# Fitting a helical minibinder to a bacterial response regulator

A protein surface that mixes hydrocarbon with charge poses a double problem. A partner must cover the nonpolar side chains, yet it must also compensate any polar group that it separates from water. The site considered here, on a bacterial response regulator, was of this kind: leucine, isoleucine, methionine and phenylalanine lay among acidic side chains, beside a loop containing lysine and proline.

Target sequence, possibly one domain of a larger protein: MITPLRILIVEDEPLIAMMLEDFIEALGHKRAGTADSVATALPLVERGSFDAVILDVNLRGGELCWPVADRLVEDGKPYLLASGGQAEALPGAHATAPVLAKPFTMDGVRVALDRLAG

Starting minibinder, 63 residues: SKRLEKRLKLAEDEIKSLIIYFEKKEKSGDKGLSEDVKKAEILFTQMINYFDFLEEMLKKENQ

All structures and binding outcomes below came from computation rather than experiment. In each round, a script made replacements in the best binder so far, called the incumbent, and the variant was compared with it. The starting design was the first incumbent, and its position on the target could not be modelled with confidence.

## Round 1: Tyr50Glu/Phe53Trp

Predicted binding was reduced by this pair of replacements in the binder's second helix. One exchanged an aromatic ring for a negative charge, and the other enlarged a ring. Neither parent nor variant adopted a reliable position on the target, so contacts could not explain the difference. The starting design was kept.

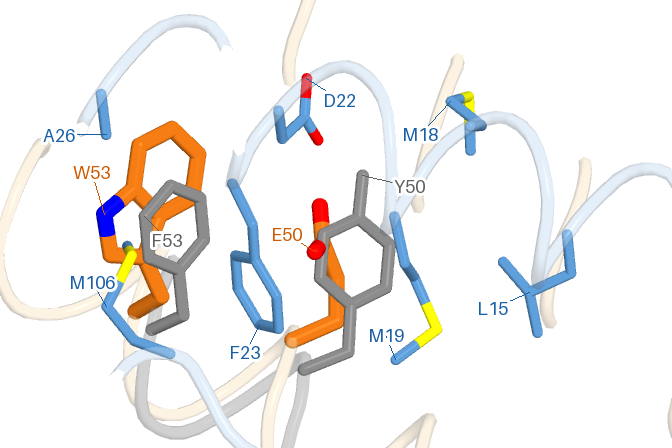
Tyr50Glu and Phe53Trp near target Leu15, Met18, Met19, Asp22, Phe23, Ala26 and Met106, with old side chains in gray, new ones in orange and target residues in blue. In every panel, a dashed line is a polar contact in that particular model; the description keeps to bonds found in a majority of the models.

## Round 2: Lys6Ala/Thr45Val

These replacements left predicted binding essentially unchanged. Ala6, in the first helix, made no lasting contact with the target. Val45, in the second, carried a methyl group in place of threonine's hydroxyl and rested against target Pro103. The pairing was chemically reasonable but brought no clear gain, and neither replacement was retained.

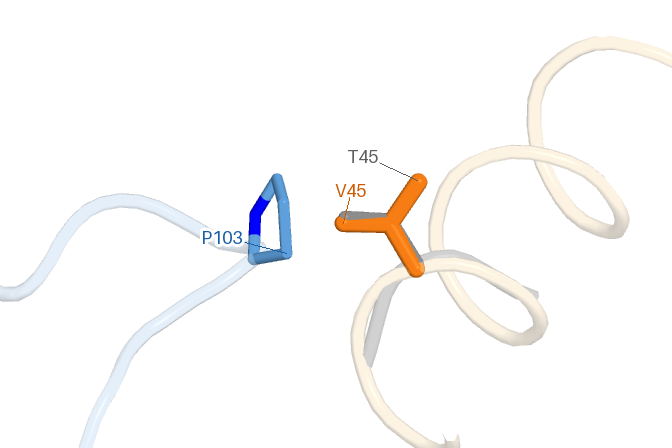
Thr45Val beside target Pro103.

## Round 3: Leu43Phe

This single replacement in the second helix was computed to be favorable. Whereas the leucine parent had no well-defined placement, the variant settled on the target with Phe43 against target Ile16. A broad, rigid ring may have covered that branched hydrocarbon more effectively than leucine could.

The variant became the incumbent, and its interface could now be read. Binder Arg7 and Tyr50 engaged target Asp22, binder Gln46 and Asn49 hydrogen-bonded to the backbone of target Phe104, and binder Phe53 lay on a largely nonpolar patch.

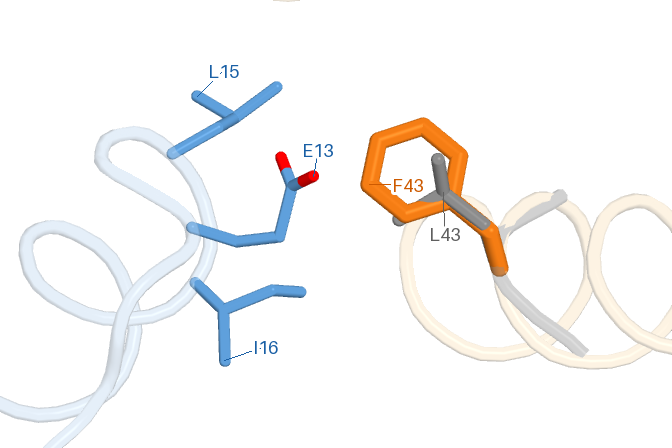
Leu43Phe with target Glu13, Leu15 and Ile16.

## Round 4: Phe43Ser/Tyr50Phe

Predicted binding fell with this combination, and the binder's placement became uncertain. Serine was probably too small to cover target Ile16 as Phe43 had. Tyr50 had lain against target Leu15, Met19 and Asp22 and hydrogen-bonded to the last, a bond that phenylalanine's side chain cannot make. Either loss could have mattered, and the incumbent stood.

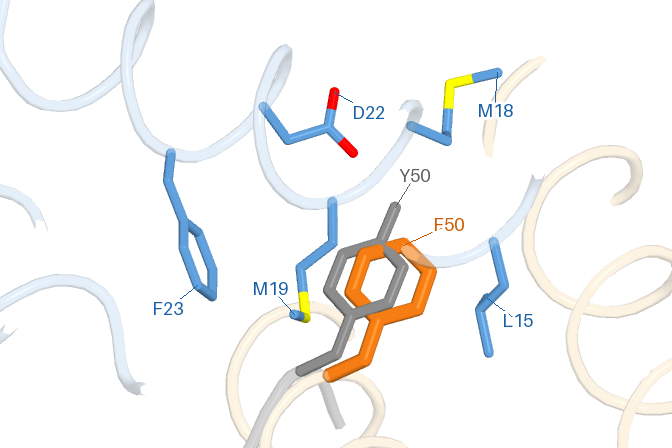
Tyr50Phe among target Leu15, Met18, Met19, Asp22 and Phe23.

## Round 5: Phe43Met/Asn49Asp

The pair was computed to be unfavorable, and no dependable complex emerged. Methionine offered target Ile16 a flexible chain instead of a ring. Binder Asn49 had touched target Thr105 and hydrogen-bonded to the backbone of target Phe104; aspartate has a similar shape, but it is charged and lacks the amide's donor hydrogens. The two effects could not be separated, and both replacements were discarded.

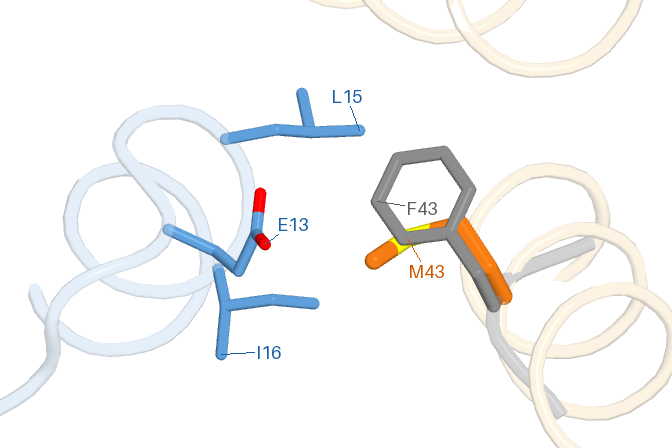
Phe43Met near target Glu13, Leu15 and Ile16.

## Round 6: Phe43Trp

With tryptophan at this position, predicted binding was about the same. The larger ring only grazed target Glu13, Leu15 and Ile16, whereas phenylalanine had sat firmly on Ile16. Binder Arg7 also lost its packing against target Asp22. Extra aromatic area was evidently tolerated without being useful, so Phe43 stayed.

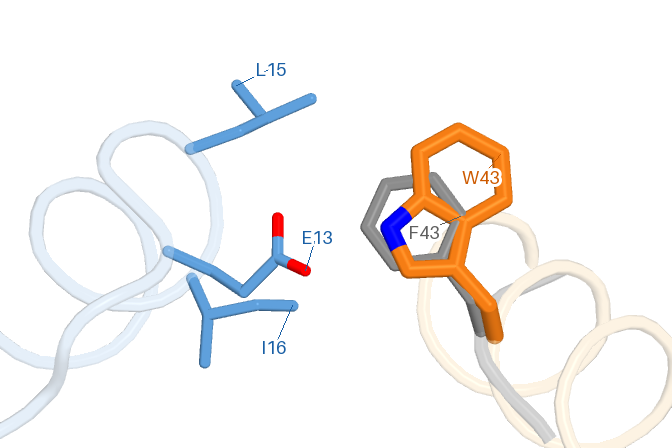
Phe43Trp alongside target Glu13, Leu15 and Ile16.

## Round 7: Gln46Ile/Phe53Tyr

Together these replacements reduced predicted binding and left the docking in doubt. Binder Gln46 had reached target Ile16, Met19, Pro103 and Phe104, in addition to its backbone hydrogen bond. Isoleucine is shorter, has no amide and branches close to the main chain. Binder Phe53 had met target Asp22, Phe23, Ala26 and Met106, where an added hydroxyl might have been costly to bury. Neither replacement could be singled out, and neither was kept.

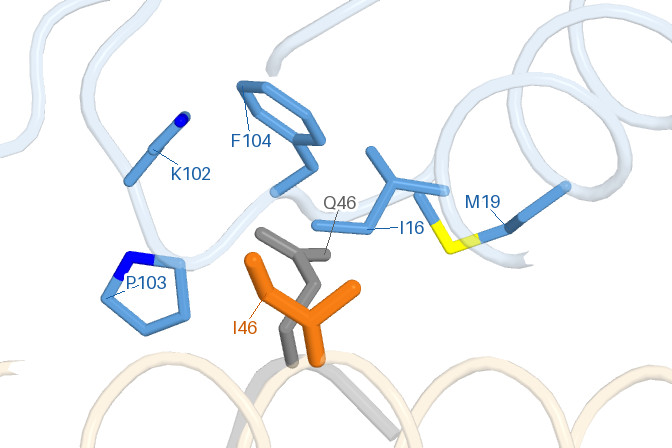
Gln46Ile with target Ile16, Met19, Lys102, Pro103 and Phe104.

## Round 8: Gln46Lys

Lysine was computed to be strongly unfavorable here, and the modelled complex lost its definition. It had the length to take glutamine's place, but would have brought a positive charge among target Ile16, Met19, Pro103 and Phe104, close to target Lys102. The likely penalty was that of removing a charged group from water in mostly nonpolar surroundings. Gln46 was retained.

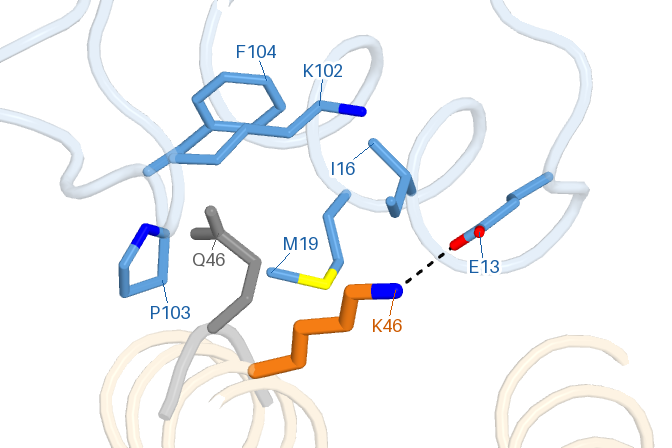
Gln46Lys amid target Glu13, Ile16, Met19, Lys102, Pro103 and Phe104.

## Round 9: Arg7Ile/Gln46Val

Predicted binding declined, and the variant could not be placed reliably. Binder Arg7, in the first helix, had lain against target Met18 and formed a salt bridge with target Asp22, which isoleucine could not reproduce. Valine at binder position 46 lacked both the reach and the amide of glutamine. With both helices altered, the cause remained ambiguous, and the incumbent was kept.

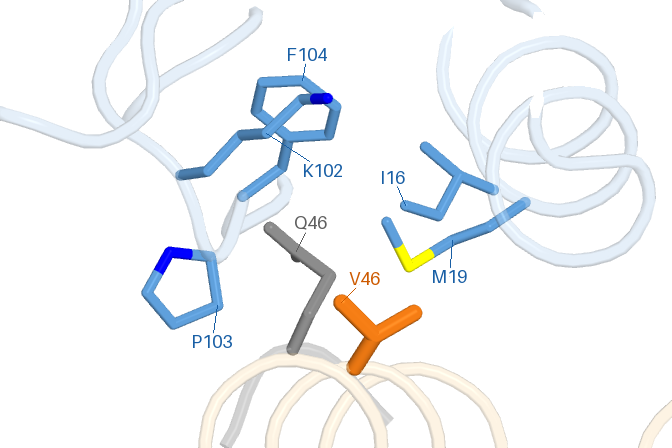
Gln46Val near target Ile16, Met19, Lys102, Pro103 and Phe104.

## Round 10: Arg7Tyr/Phe53Lys

A large reduction in predicted binding followed these replacements, with no trustworthy arrangement of the chains. Tyrosine removed the positive charge that had paired with target Asp22. Lysine put a charge where the binder's ring had covered target Phe23, Ala26 and Met106. A cation at position 53 apparently could not make up for the combined losses, despite the nearby target Asp22, and the variant was dropped.

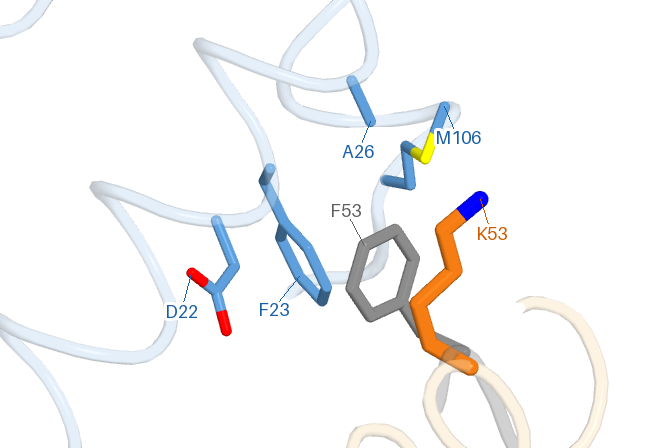
Phe53Lys facing target Asp22, Phe23, Ala26 and Met106.

## Round 11: Ile42Ala/Tyr50Phe

This combination proved unfavorable in the computation, and the binding geometry was again unresolved. Alanine shortened a second-helix side chain that had leaned on target Lys102, whose methylene groups can serve as a nonpolar surface. Phenylalanine again removed the hydroxyl available to target Asp22. The role of binder Ile42 could not be judged separately, and the incumbent remained.

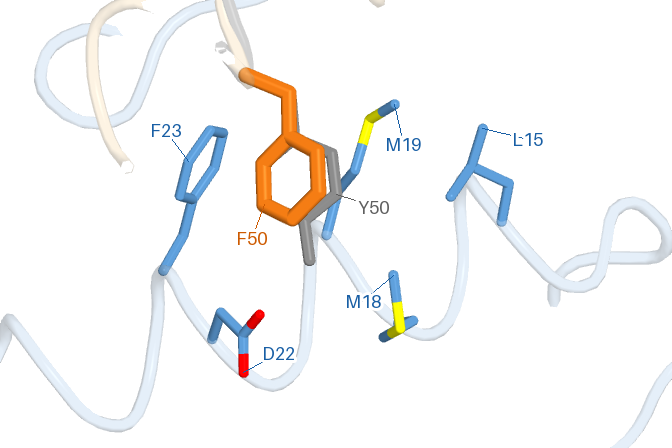
Tyr50Phe with target Leu15, Met18, Met19, Asp22 and Phe23.

## Round 12: Phe43Arg/Asn49Ile

Predicted binding was roughly unchanged, although the chemistry shifted considerably. Binder Arg43 gave up the contact with target Ile16 and formed a salt bridge with target Glu13. Binder Ile49 lost the backbone hydrogen bond but lay along target Pro103, Phe104 and Thr105. Each position thus found an alternative interaction, though a gain at one might have hidden a loss at the other. The variant was not adopted.

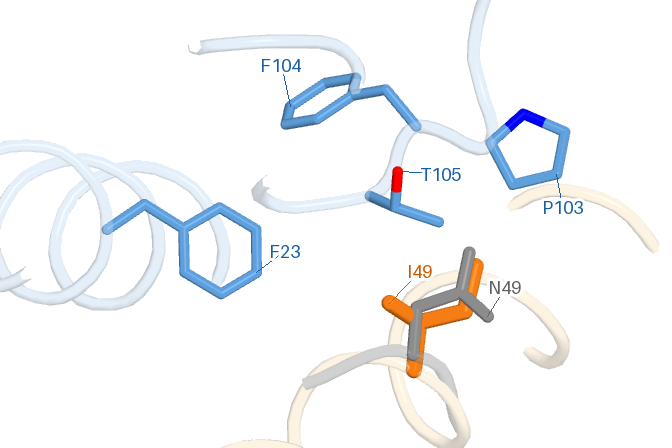
Asn49Ile near target Phe23, Pro103, Phe104 and Thr105.

## Round 13: Tyr50Phe

On its own, this replacement reduced predicted binding and left the binder without a secure placement. Because only an oxygen atom was removed, the result pointed to the hydrogen bond between binder Tyr50 and target Asp22. A ring that covers a carboxylate without offering a donor may deprive it of water and give nothing back. This loss could also have accounted for rounds 4 and 11, so those rounds said little about the accompanying replacements. Tyrosine stayed.

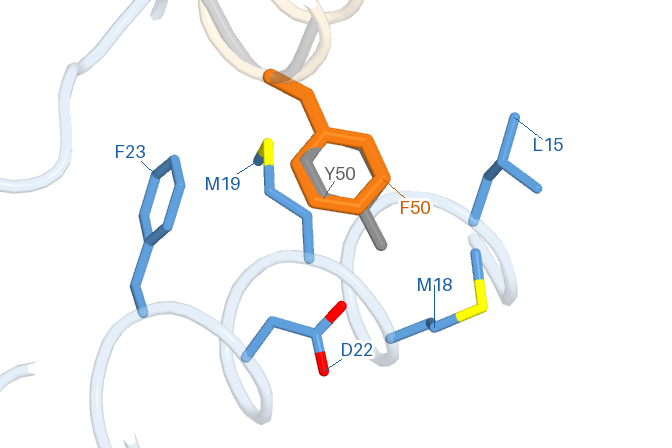
Tyr50Phe shown against target Leu15, Met18, Met19, Asp22 and Phe23.

## Round 14: Phe43His/Tyr50Leu

The computation found this pair strongly unfavorable and gave no convincing complex. Leucine lacked both the hydroxyl that had bonded to target Asp22 and the ring that had covered target Leu15 and Met19. Histidine presented a smaller, more polar ring to target Ile16. The steeper fall than with Tyr50Phe alone could have come from either position, and both replacements were rejected.

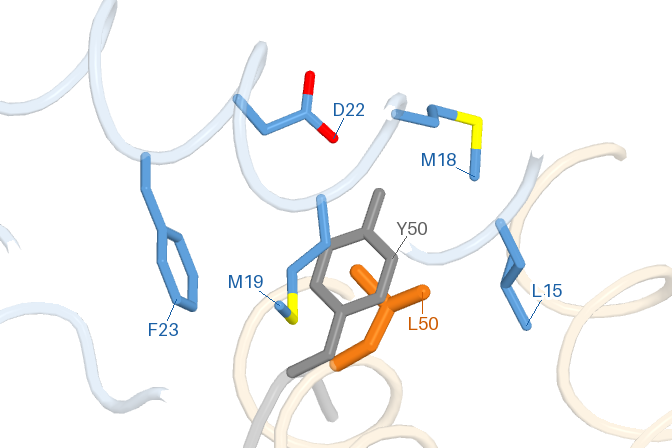
Tyr50Leu among target Leu15, Met18, Met19, Asp22 and Phe23.

## Round 15: Gln46Met/Asn49Phe

These replacements made little difference to predicted binding. Both side chains lost their hydrogen bonds to the backbone of target Phe104. However, binder Met46 preserved glutamine's packing and extended it to target Lys102, binder Phe49 covered target Pro103, Phe104 and Thr105, and binder Ile42 gained a contact with target Pro103.

Added nonpolar contact seemed to offset the missing bonds. Methionine resembles glutamine in being long, unbranched near the backbone and uncharged, which may explain why it was accommodated. With no net gain, the incumbent was retained.

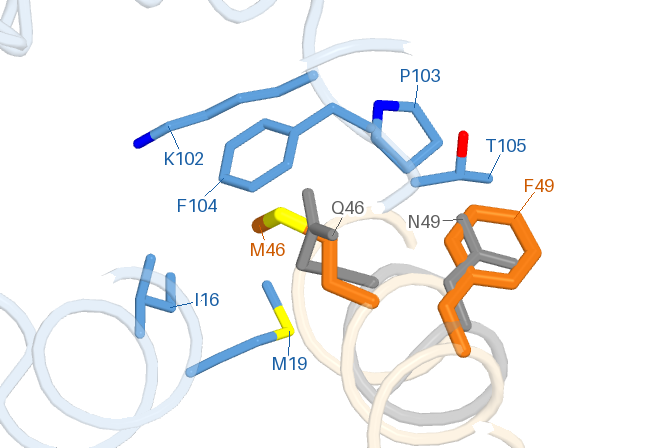
Gln46Met and Asn49Phe with target Ile16, Met19, Lys102, Pro103, Phe104 and Thr105.

## Round 16: Ser17Glu/Ile19Arg

Predicted binding was greatly improved by these replacements in the first helix. Neither position made a persistent contact with the target, before or after. Elsewhere, binder Arg7 gained a hydrogen bond to the backbone of target Met18, binder Leu10 met target Leu15, and binder Phe43 reached target Glu13, while binder Asn49 lost its contact with target Thr105.

Direct contacts at the replaced positions did not explain the gain. Glutamate favors helices more than serine does, and arginine suits a solvent-facing position better than isoleucine, so the pair may have steadied the binder or adjusted its helices. Neither was tested alone. Both were carried forward in the new incumbent.

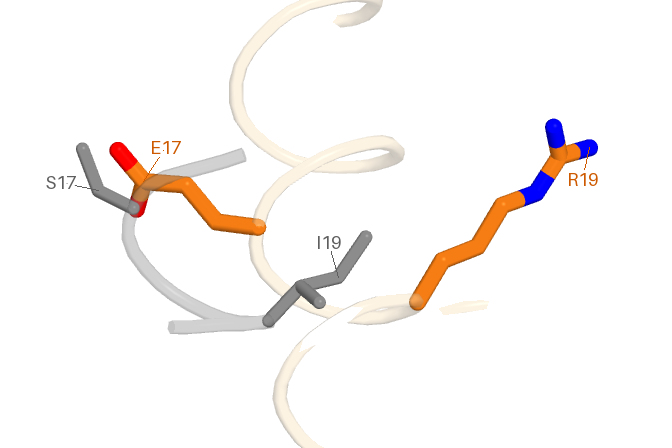
Ser17Glu and Ile19Arg, with no target residue close enough to be drawn.

## Round 17: Ile42Asn/Gln46Ser

This pair sharply reduced predicted binding. Binder Asn42 still touched target Lys102 but no longer met Pro103. Binder Ser46 kept a hydrogen bond to the backbone of target Phe104 and contact with target Met19, but lost target Ile16 and Pro103. Binder Met47 gained contacts with target Ile16 and Met19, while those gained by binder Arg7, Leu10 and Phe43 in round 16 disappeared.

Preserving the hydrogen bond was therefore insufficient. The loss of surrounding packing was a plausible cause, although it could not be apportioned between the replacements. The incumbent was kept.

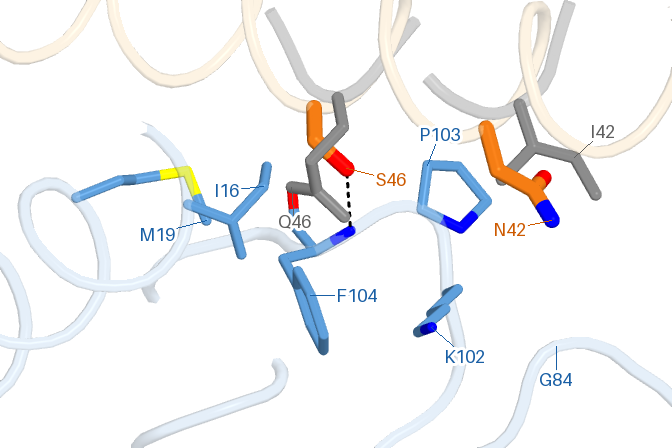
Ile42Asn and Gln46Ser near target Ile16, Met19, Gly84, Lys102, Pro103 and Phe104.

## The resulting design

The best design was the incumbent from round 16, carrying Ser17Glu/Ile19Arg/Leu43Phe. Its predicted binding was greatly improved over the start, and its interface was modelled with confidence.

Final sequence: SKRLEKRLKLAEDEIKELRIYFEKKEKSGDKGLSEDVKKAEIFFTQMINYFDFLEEMLKKENQ

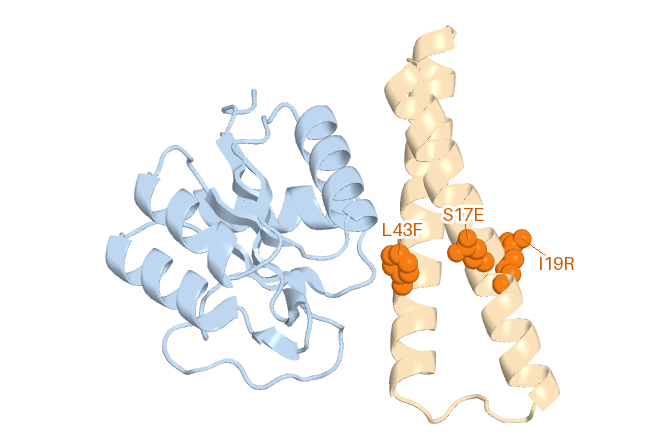
The whole final complex, with the target in pale blue, the binder in pale orange and the side chains that differ from the start as orange spheres.

## What this target wants from a binder

The predictions favored a second helix that covered the nonpolar surface while satisfying its polar groups. Binder Tyr50 supplied a ring for target Met18 and Met19 and a hydroxyl for target Asp22. Position 46 suited a long, uncharged side chain, glutamine or possibly methionine, between target Ile16, Met19 and the loop at Pro103 and Phe104. Phenylalanine at binder position 43 served target Ile16, although tryptophan, or arginine together with Ile49, did about as well. Binder Phe53 covered target Phe23, Ala26 and Met106, and binder Ile42 met target Lys102 and Pro103, though neither was varied alone. Binder position 49 accepted an amide or, in paired replacements, a bulky nonpolar group.

On the first helix, the models placed binder Arg3 and Arg7 against the target's acidic patch of Glu21, Asp22 and Glu25, and binder Leu10 against target Leu15 and Met18. Away from the interface, they favored Glu17 and Arg19 together.

The clearest things to avoid, according to the predictions, were lysine at binder position 46 and loss of the Tyr50 hydroxyl. Paired replacements also argued, less firmly, against short or beta-branched residues at 46, added polarity at 42 or 53, and removal of the charge on Arg7.